# Problems at the Interface of CbiX and a Three-Helix Minibinder

A tyrosine on a loop of the target is the landmark of this site. It offers a broad aromatic ring and a hydroxyl group, and it stands just before a helix that presents more oily side chains. The target is the cobalamin biosynthesis protein CbiX from Gammaproteobacteria, an enzyme of the pathway that makes vitamin B12; the chain shown may be one domain of it.

Target sequence: MKALIILAHGSRRKESNLEVQKLSNQVKKLTRKEFEIVDCAFLEVTKPSLIDLVEKIILKNVSEITVFPYFLNSGVHITTDIPNIIENARAKHPSCKFILCPPIGAYKNMPELVIKQLKSI

Starting binder, 71 residues: SLAEEFERQFGGLSIAVQIVIAVMFQALARQMHRETLKKVKSKKKRREVDDFFNDVDFEFDDMIDELEAMQ

Folding the sequences together gives this model.
Amino acid sequence: MKALIILAHGSRRKESNLEVQKLSNQVKKLTRKEFEIVDCAFLEVTKPSLIDLVEKIILKNVSEITVFPYFLNSGVHITTDIPNIIENARAKHPSCKFILCPPIGAYKNMPELVIKQLKSI
Amino acid sequence: SLAEEFERQFGGLSIAVQIVIAVMFQALARQMHRETLKKVKSKKKRREVDDFFNDVDFEFDDMIDELEAMQ
């Protein structure tokens, strides 16, 4: 059983958090053959936290958890906070494989490619 | 093309991860569409912006459909 966590920063604006939930639901439908569990978590402000969701998912006898950071910016979260949380989870749950994906912002060329195509009109 | 560039960058990743990336870029493109329309004043230019982003959205739809079929 494999799980996917879409990880967002968390916002005081409910609309931002609801957009993440909607995106997660869309991804859940599209990836049912690979991921039996797809849900979103937040680093700050809004529940569930990444830690809370990991512990909840572990109770469901999951063998692999993939964490996809939905951030445009690199920073302390990407370079320190998230890796530390993942390493602690690995130590606590050694029978579960944890995969940390690069953040969406690491693929900067795709947004810029769209902008370049727009300018050619 | 957008599909060719996506394959070049992400074709080595699992199909499920490629789907996640494609869905997230489609969401970003829709956001770019809305923000661009706030800045465009001319009716002709607004139609051109709509046509461009609708084509991008269809390209992502097609990529996502193809990726889903490969699962």

The tyrosine is Y107. Around it lie I104, M110, P111 and L113. To one side are F68, Y70, L23 and L30; to the other are V114, I115, L118 and I121. The binder meets this surface with three helices, and helix 2 runs through the middle.

All of this is computed: nobody has made or tested any of these binders, and both the structures and the effects on binding are predictions. Each problem below changes the running best, which at first is the starting design. A variant replaces it only when the answer says so.

1. Q: Could F6Y, A16K and E68L together boost the binder's affinity for the target? On the binder, F6 (helix 1) touches the target's M110, A16 (helix 2) lies against E34 and F35, and E68 (helix 3) only grazes K29 and L30.
A: No, the combination likely reduces binding, and by a large margin. The running best stays. The model no longer settles on a trustworthy arrangement, so there are no new contacts to read. The three substitutions came together, and nothing here shows which one does the harm.

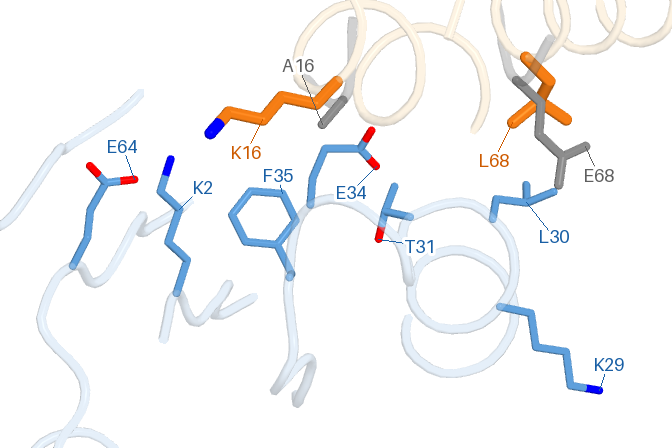
Close-up of A16K and E68L, with the old side chains in gray, the new ones in orange and target residues including L30, E34 and F35 in blue. Here and below, any dashes link polar atoms that lie close in one sampled model; the text counts only contacts that most of the models share.

2. Q: True or false: relative to the running best, V23P with F25L would favor binding to the target. Both residues are in binder helix 2. V23 sits against L23, Q26 and V27 of the target, and F25 against I104, Y107, M110 and P111.
A: False; the pair is predicted to disfavor binding strongly. The running best stays. Again no reliable pose emerges. Proline tends to break a helix when placed well inside one, which may be part of the trouble, though F25L could contribute too.

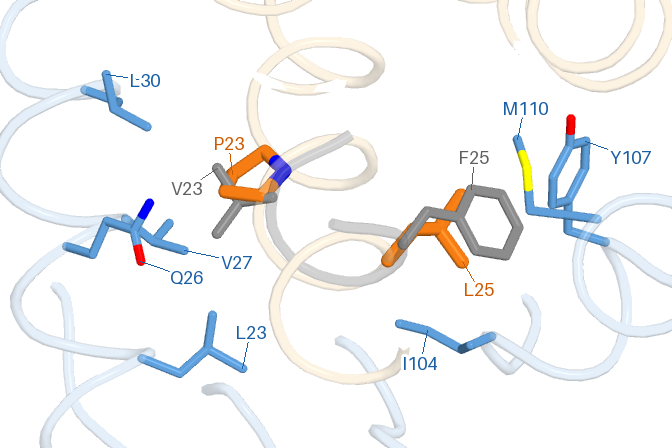
Close-up of V23P and F25L, with target residues including L23, Q26, V27, I104, Y107 and M110.

3. Q: In terms of binding, is the L2N, E48G variant an improvement or a regression over the running best? L2, in binder helix 1, touches M110 and L113 of the target. E48, in helix 3, rests against I121.
A: A regression, and a large one by prediction. The running best stays. The model gives no dependable placement for either new residue. A plausible reason is that asparagine, being polar, is a poor partner for the oily M110 and L113, but E48G is not ruled out as a cause.

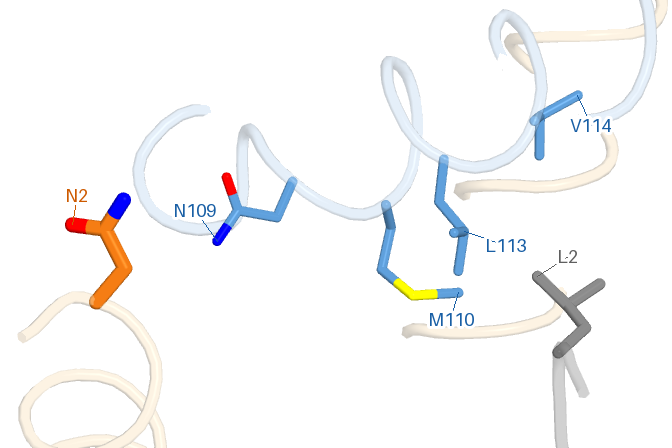
Close-up of L2N, laid onto the earlier design's pose, with target residues N109, M110, L113 and V114.

4. Q: Could F10H plus M24Y strengthen binding? Binder F10 (helix 1) contacts Y107. Binder M24 (helix 2) reaches into a cluster of target residues: I6, L23, F68, Y70 and I104.
A: No, binding is predicted to be weaker. The running best stays. H10 still meets Y107, but Y24 keeps only Y70 and I104, and neighboring F25 loses Y107. Tyrosine is bulkier and stiffer than methionine, so it probably fits this cluster less well.

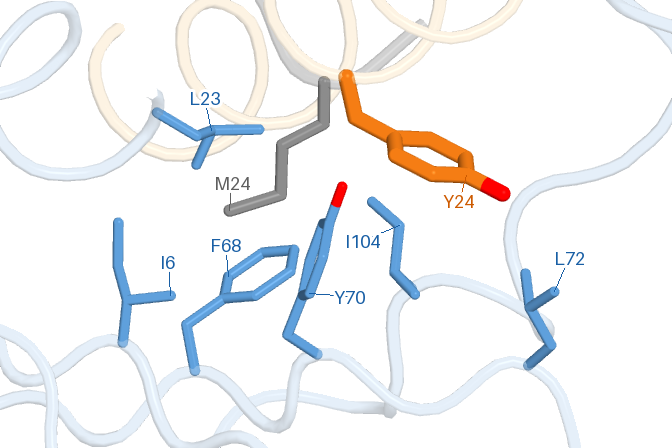
Close-up of M24Y, with target residues I6, L23, F68, Y70, L72 and I104.

5. Q: True or false: R8H together with E48K would favor binding, compared with the running best. R8, in binder helix 1, has no steady contact with the target. E48, in helix 3, rests against I121.
A: True, by prediction; this variant becomes the running best. H8 still has no steady partner, and K48 keeps I121. The one new contact is elsewhere, between the binder's A27 and the target's L23. These contacts do not explain the gain, nor do they say which substitution earns it.

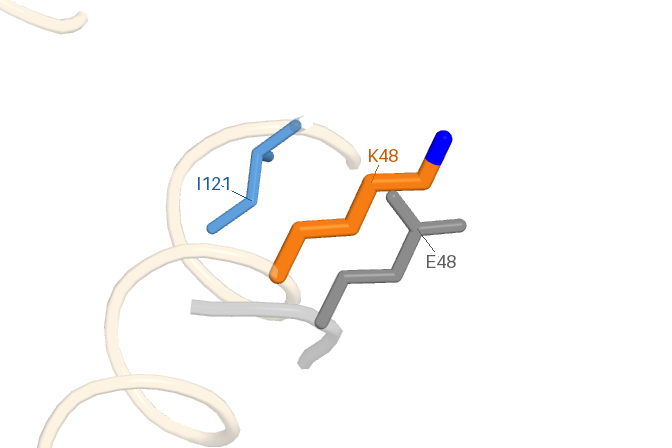
Close-up of E48K, with target residue I121.

6. Q: Is the H8K, I64L variant an improvement or a regression over the running best? H8 touches nothing steadily, while I64, in binder helix 3, sits against the target's L30.
A: Neither; it is predicted to perform on par, and the running best stays. K8 remains without a partner and L64 still meets L30, although A27 loses L23. Leucine and isoleucine are alike in size and oiliness, which probably explains why little changes.

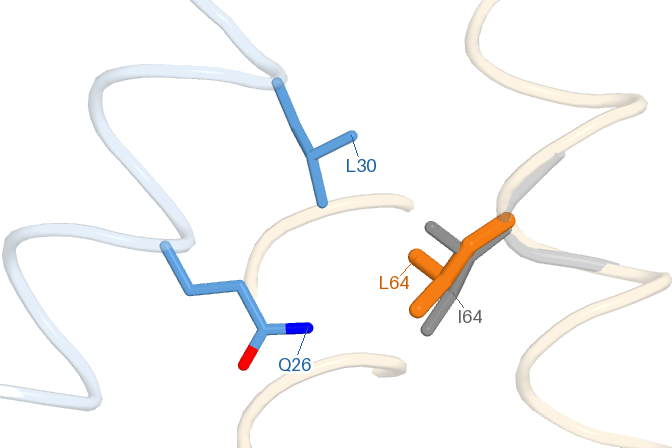
Close-up of I64L, with target residues Q26 and L30.

7. Q: Could I15P and T36I raise the predicted affinity? Both positions are in binder helix 2, I15 close to its start. I15 has no steady target contact, and T36 just brushes L118.
A: No, binding likely stays level, and the running best is kept. P15 still touches nothing, while I36 now sits firmly against L118. Proline is generally easier to accommodate near the start of a helix, which may be why it does no visible harm here. The firmer contact at L118 brings no predicted gain.

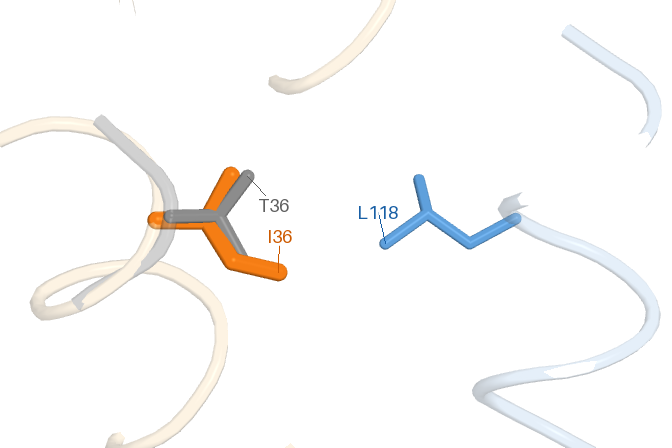
Close-up of T36I, with target residue L118.

8. Q: True or false: F25L with E68R would favor binding over the running best. Binder F25 covers I104, Y107, M110 and P111 of the target, and E68 skims K29 and L30.
A: False; it is predicted to disfavor binding by a wide margin. The running best stays. L25 holds M110 and P111 but gives up I104 and Y107. R68 settles against L30, and L28 picks up P111, yet neither makes up the deficit. Leucine is smaller than phenylalanine and has no aromatic ring, so it likely covers this patch less fully.

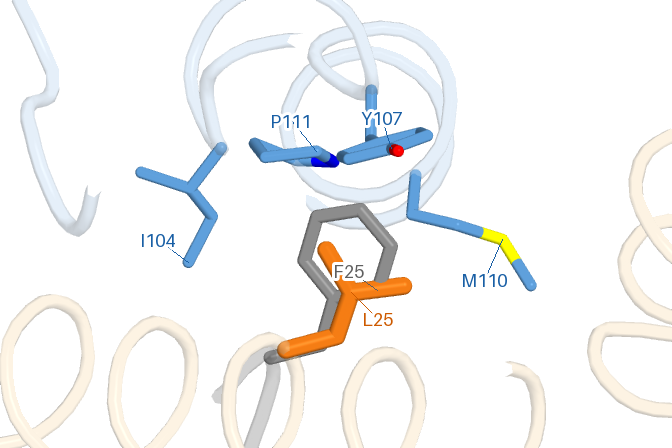
Close-up of F25L, with target residues I104, Y107, M110 and P111.

9. Q: In terms of binding, is I19V with F60L an improvement or a regression? I19, in binder helix 2, contacts L30 and T31. F60, in helix 3, contacts M110.
A: A regression, predicted to be large; the running best stays. V19 keeps both its partners, but L60 no longer has a steady one. Elsewhere F25 loses I104, A27 loses L23, and L28 gains P111. The smaller leucine probably falls short of M110, though the pair was not separated.

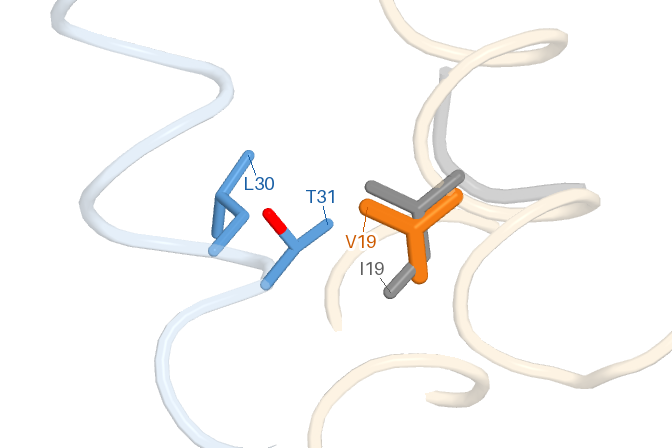
Close-up of I19V, with target residues L30 and T31.

10. Q: Could E5L and V20S together improve binding? E5, in binder helix 1, lies against the target's L113. V20, in helix 2, lies against F68.
A: No, they likely reduce binding sharply, and the running best stays. L5 keeps L113, but S20 loses F68 and merely skims L4, V27 and T31. The binder's S14 gains a hydrogen bond to E34, while A27 loses L23. Serine is small and polar, probably a weak match for an aromatic ring such as F68.

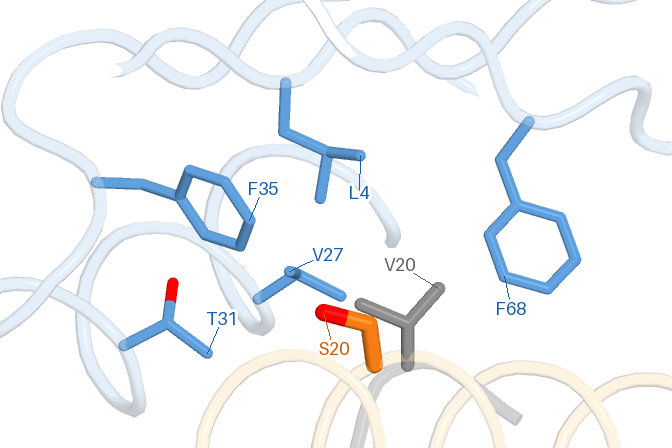
Close-up of V20S, with target residues L4, V27, T31, F35 and F68.

11. Q: True or false: V17M plus V56L would favor binding relative to the running best. V17 is in binder helix 2 and V56 in helix 3; neither has a steady contact with the target.
A: True, according to the prediction, and the variant becomes the running best. M17 now touches F35 and F68, and L56 touches V114. Both new side chains are larger and still oily, so they can plausibly reach oily target residues that valine missed. The contacts fit the gain but do not divide it between the two.

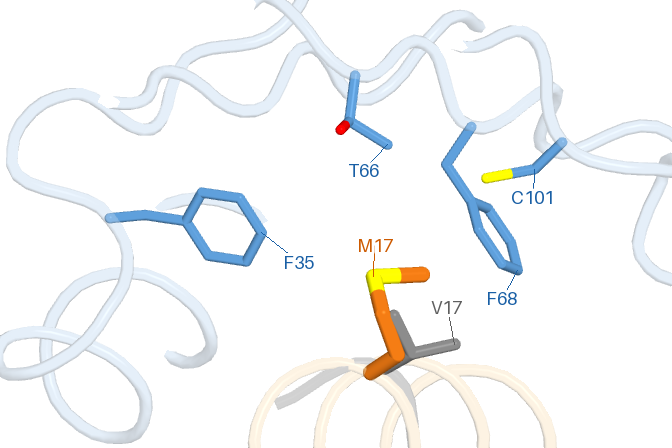
Close-up of V17M, with target residues F35, T66, F68 and C101.

12. Q: Is M17P with V20T an improvement or a regression over the running best? Binder M17 contacts F35 and F68, and its helix 2 neighbor V20 also contacts F68.
A: A regression, by prediction, and the running best stays. P17 only skims E34, F35 and F68. T20 keeps F68 and adds L4 and V27. V23 gains Q26 and Q71 gains K33, while A27 loses L23. Proline is shorter and more rigid than methionine, which probably costs the firm contacts at position 17.

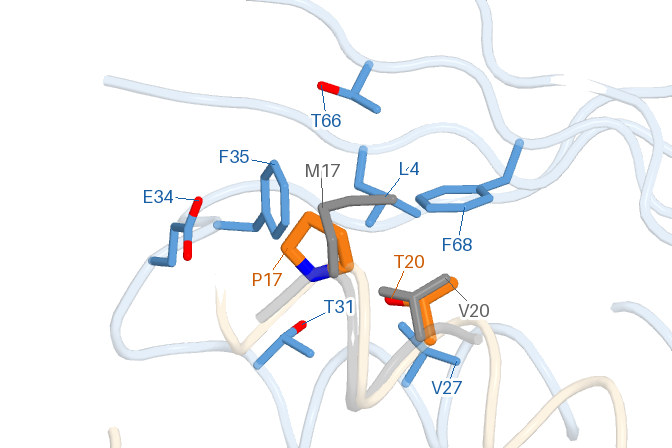
Close-up of M17P and V20T, with target residues including L4, V27, E34, F35 and F68.

13. Q: Could F10I, M17G and M32A together tighten binding? In the running best, binder F10 touches Y107 and M110, M17 touches F35 and F68, and M32, in helix 2, touches V114 and I115.
A: No, the trio is predicted to weaken binding greatly, and the running best stays. None of the three new residues has a steady target contact. L56 loses V114 and A27 loses L23. Gains at L2 (to L113), F6 (to M110) and Q9 (a hydrogen bond to the backbone of K108) do not compensate. All three new side chains are smaller, so lost oily contact is the likely reason.

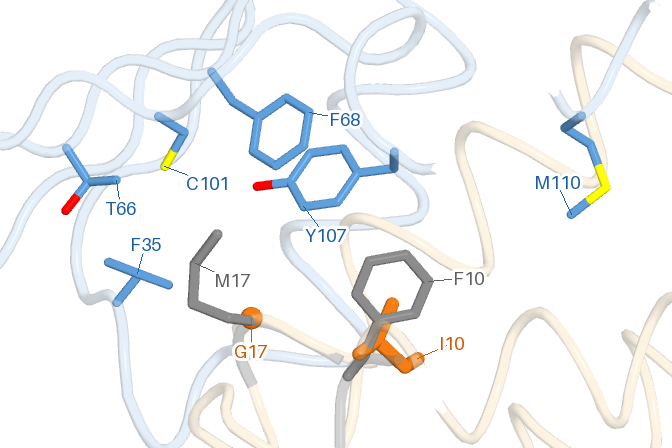
Close-up of F10I and M17G, with target residues including F35, F68, Y107 and M110.

14. Q: True or false: M32Q with L56E would favor binding to the target. Binder M32 sits against V114 and I115, and L56 against V114.
A: False; it is predicted to disfavor binding severely. The running best stays. The model finds no arrangement it can trust. Putting a polar amide and a negative charge beside oily V114 is a likely cause, but the two substitutions cannot be told apart.

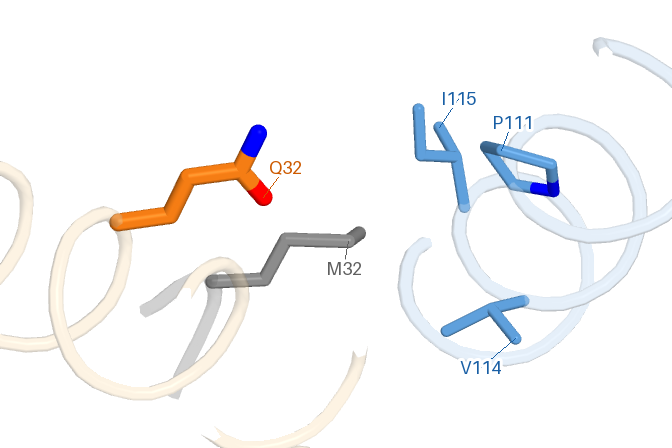
Close-up of M32Q, laid onto the earlier design's pose, with target residues P111, V114 and I115.

15. Q: In terms of binding, is F10V, L56V, I64L an improvement or a regression? F10 contacts Y107 and M110, L56 contacts V114, and I64 contacts L30. L56V restores the starting residue.
A: An improvement, by prediction, and the new running best. V10 keeps Y107 but not M110, V56 has no steady partner, and L64 only grazes Q26 and L30. Nearby, E5 gains a hydrogen bond to N109, F6 gains M110, and Q9 gains Y107. A16 loses T31, A27 loses L23, and K48 loses I121. The smaller valine may leave room for its helix 1 neighbors, but no single substitution can claim the gain.

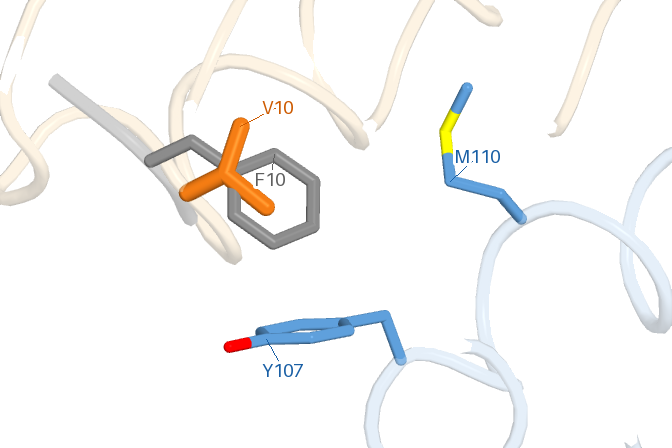
Close-up of F10V, with target residues Y107 and M110.

16. Q: Could L2K, F25R and L28A together boost affinity? Binder L2 touches M110 and L113; F25 covers I104, Y107, M110 and P111; L28, in helix 2, touches Y70 and L72.
A: No, they likely reduce binding by a large margin, and the running best stays. The binder shifts on the target. K2 just grazes T79 and P102, and A28 grazes Y70 and I104. R25 keeps I104 and Y107, with a hydrogen bond to the backbone of Y107. A3 now meets Y107, and F6 trades M110 for I99 and C101. E5 loses N109 and Q9 loses Y107. Two positive charges in place of oily residues probably suit this surface badly.

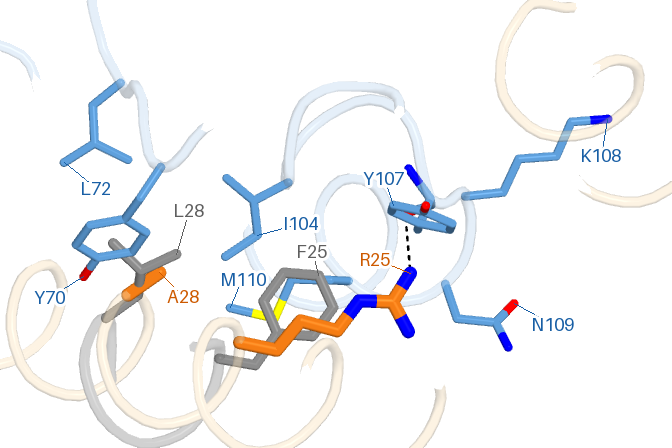
Close-up of F25R and L28A, with target residues including Y70, L72, I104, Y107 and M110.

17. Q: True or false: F53Q with F60W would favor binding. Both residues are in binder helix 3, with F53 against the target's L118 and F60 against M110.
A: False; the prediction is a severe loss of binding, and the running best stays. No dependable pose remains to inspect. Glutamine is polar and likely a poor partner for L118, though the larger tryptophan may also be at fault.

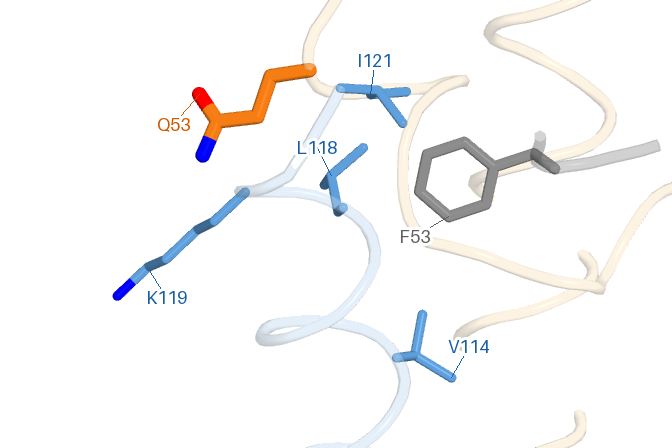
Close-up of F53Q, laid onto the earlier design's pose, with target residues V114, L118, K119 and I121.

18. Q: Is V49M, F52H, L64F an improvement or a regression? All three are in binder helix 3. V49 skims I121, F52 covers V114, Q117, L118 and I121, and L64 skims Q26 and L30.
A: A regression, predicted to be large, so the running best stays. The modelled complex is too uncertain to yield contacts. Histidine is more polar than phenylalanine and may serve this oily patch poorly, but the other two substitutions remain possible causes.

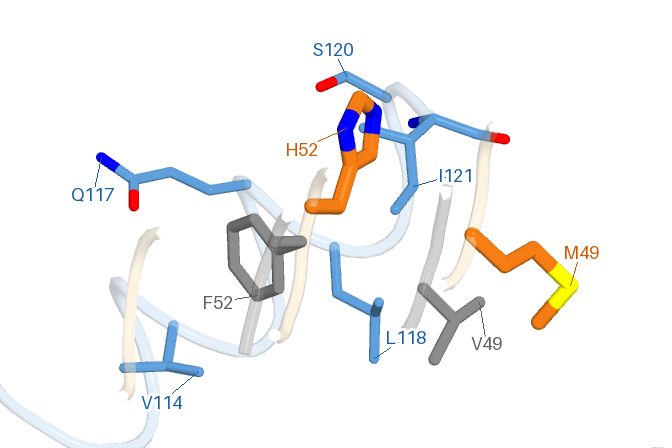
Close-up of V49M and F52H, laid onto the earlier design's pose, with target residues including V114, Q117, L118 and I121.

19. Q: Could F25I and F52Q together improve binding? Binder F25 covers I104, Y107, M110 and P111, while F52 covers V114, Q117, L118 and I121.
A: No, they likely reduce binding greatly, and the running best stays. I25 keeps only M110, and Q52 has just a hydrogen bond to S120. Q9 shifts from N109 to K108, hydrogen bonding to its backbone, and A16 gains T31. L2 loses M110 and L13 loses Y107. Losing two aromatic side chains probably costs more oily contact than these gains return.

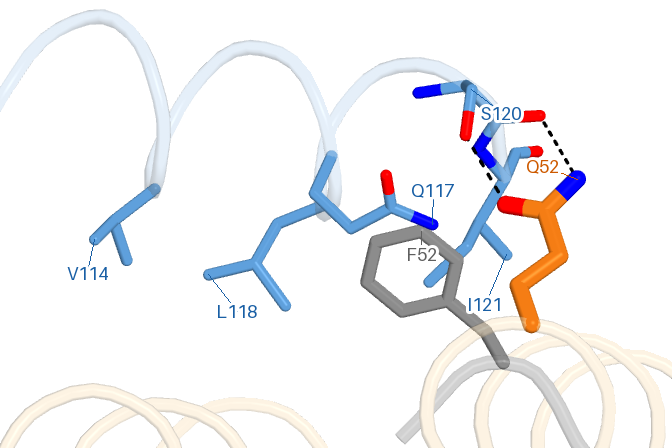
Close-up of F52Q, with target residues V114, Q117, L118, S120 and I121.

The best design overall is the variant from problem 15. It differs from the start by R8H, F10V, V17M, E48K and I64L, and it is predicted to bind far better.

Final binder sequence: SLAEEFEHQVGGLSIAMQIVIAVMFQALARQMHRETLKKVKSKKKRRKVDDFFNDVDFEFDDMLDELEAMQ

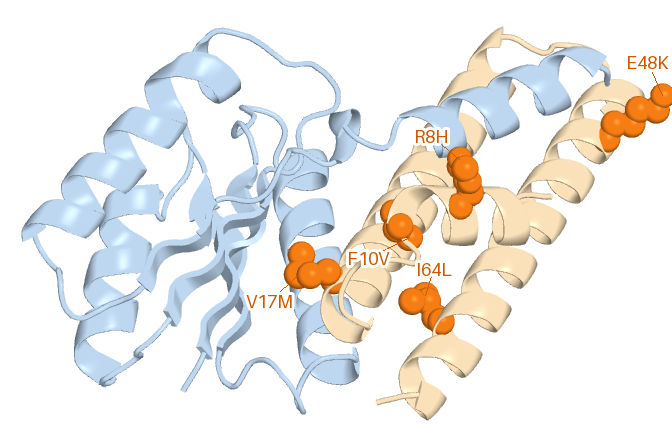
The whole final complex, with the target in pale blue, the binder in pale orange and the side chains that differ from the start as orange spheres.

What does this target want from a binder? Above all, the predictions favor oily side chains that fill its oily patches. At position 25 they favor phenylalanine, facing I104, Y107, M110 and P111: leucine, isoleucine and arginine all appear in much weaker variants, though always alongside other substitutions. Phenylalanine is likewise favored at 52, 53 and 60, where every replacement tried accompanies a large predicted loss.

Methionine suits positions 24 and 32, where a flexible, oily chain meets the target. It also looks useful at 17, although its arrival coincided with V56L. Leucine at 2 and valine at 20 are best kept; the polar replacements tried there all came in weaker variants. Position 10 accepts valine against Y107, but the predicted gain was shared with other changes. Position 64 takes leucine or isoleucine about equally well.

Polar groups seem to belong at the rim. In the final model, R34 forms a salt bridge with E19, E5 hydrogen bonds to N109, and K45 and Q71 hydrogen bond to the backbones of I121 and L30. Lysine at 48 is compatible with a better design, for reasons the contacts leave open.

The predictions advise against placing charged or polar side chains over the oily patches, and against trimming the large residues that cover them. Proline is a risk within helix 2: the variants carrying it at 17 and 23 are weaker, while the one carrying it at 15, near the helix start, holds level. Finally, a new contact is not proof of a gain, as T36I shows. Most of these lessons come from combined substitutions, so testing them one at a time would be the natural next step.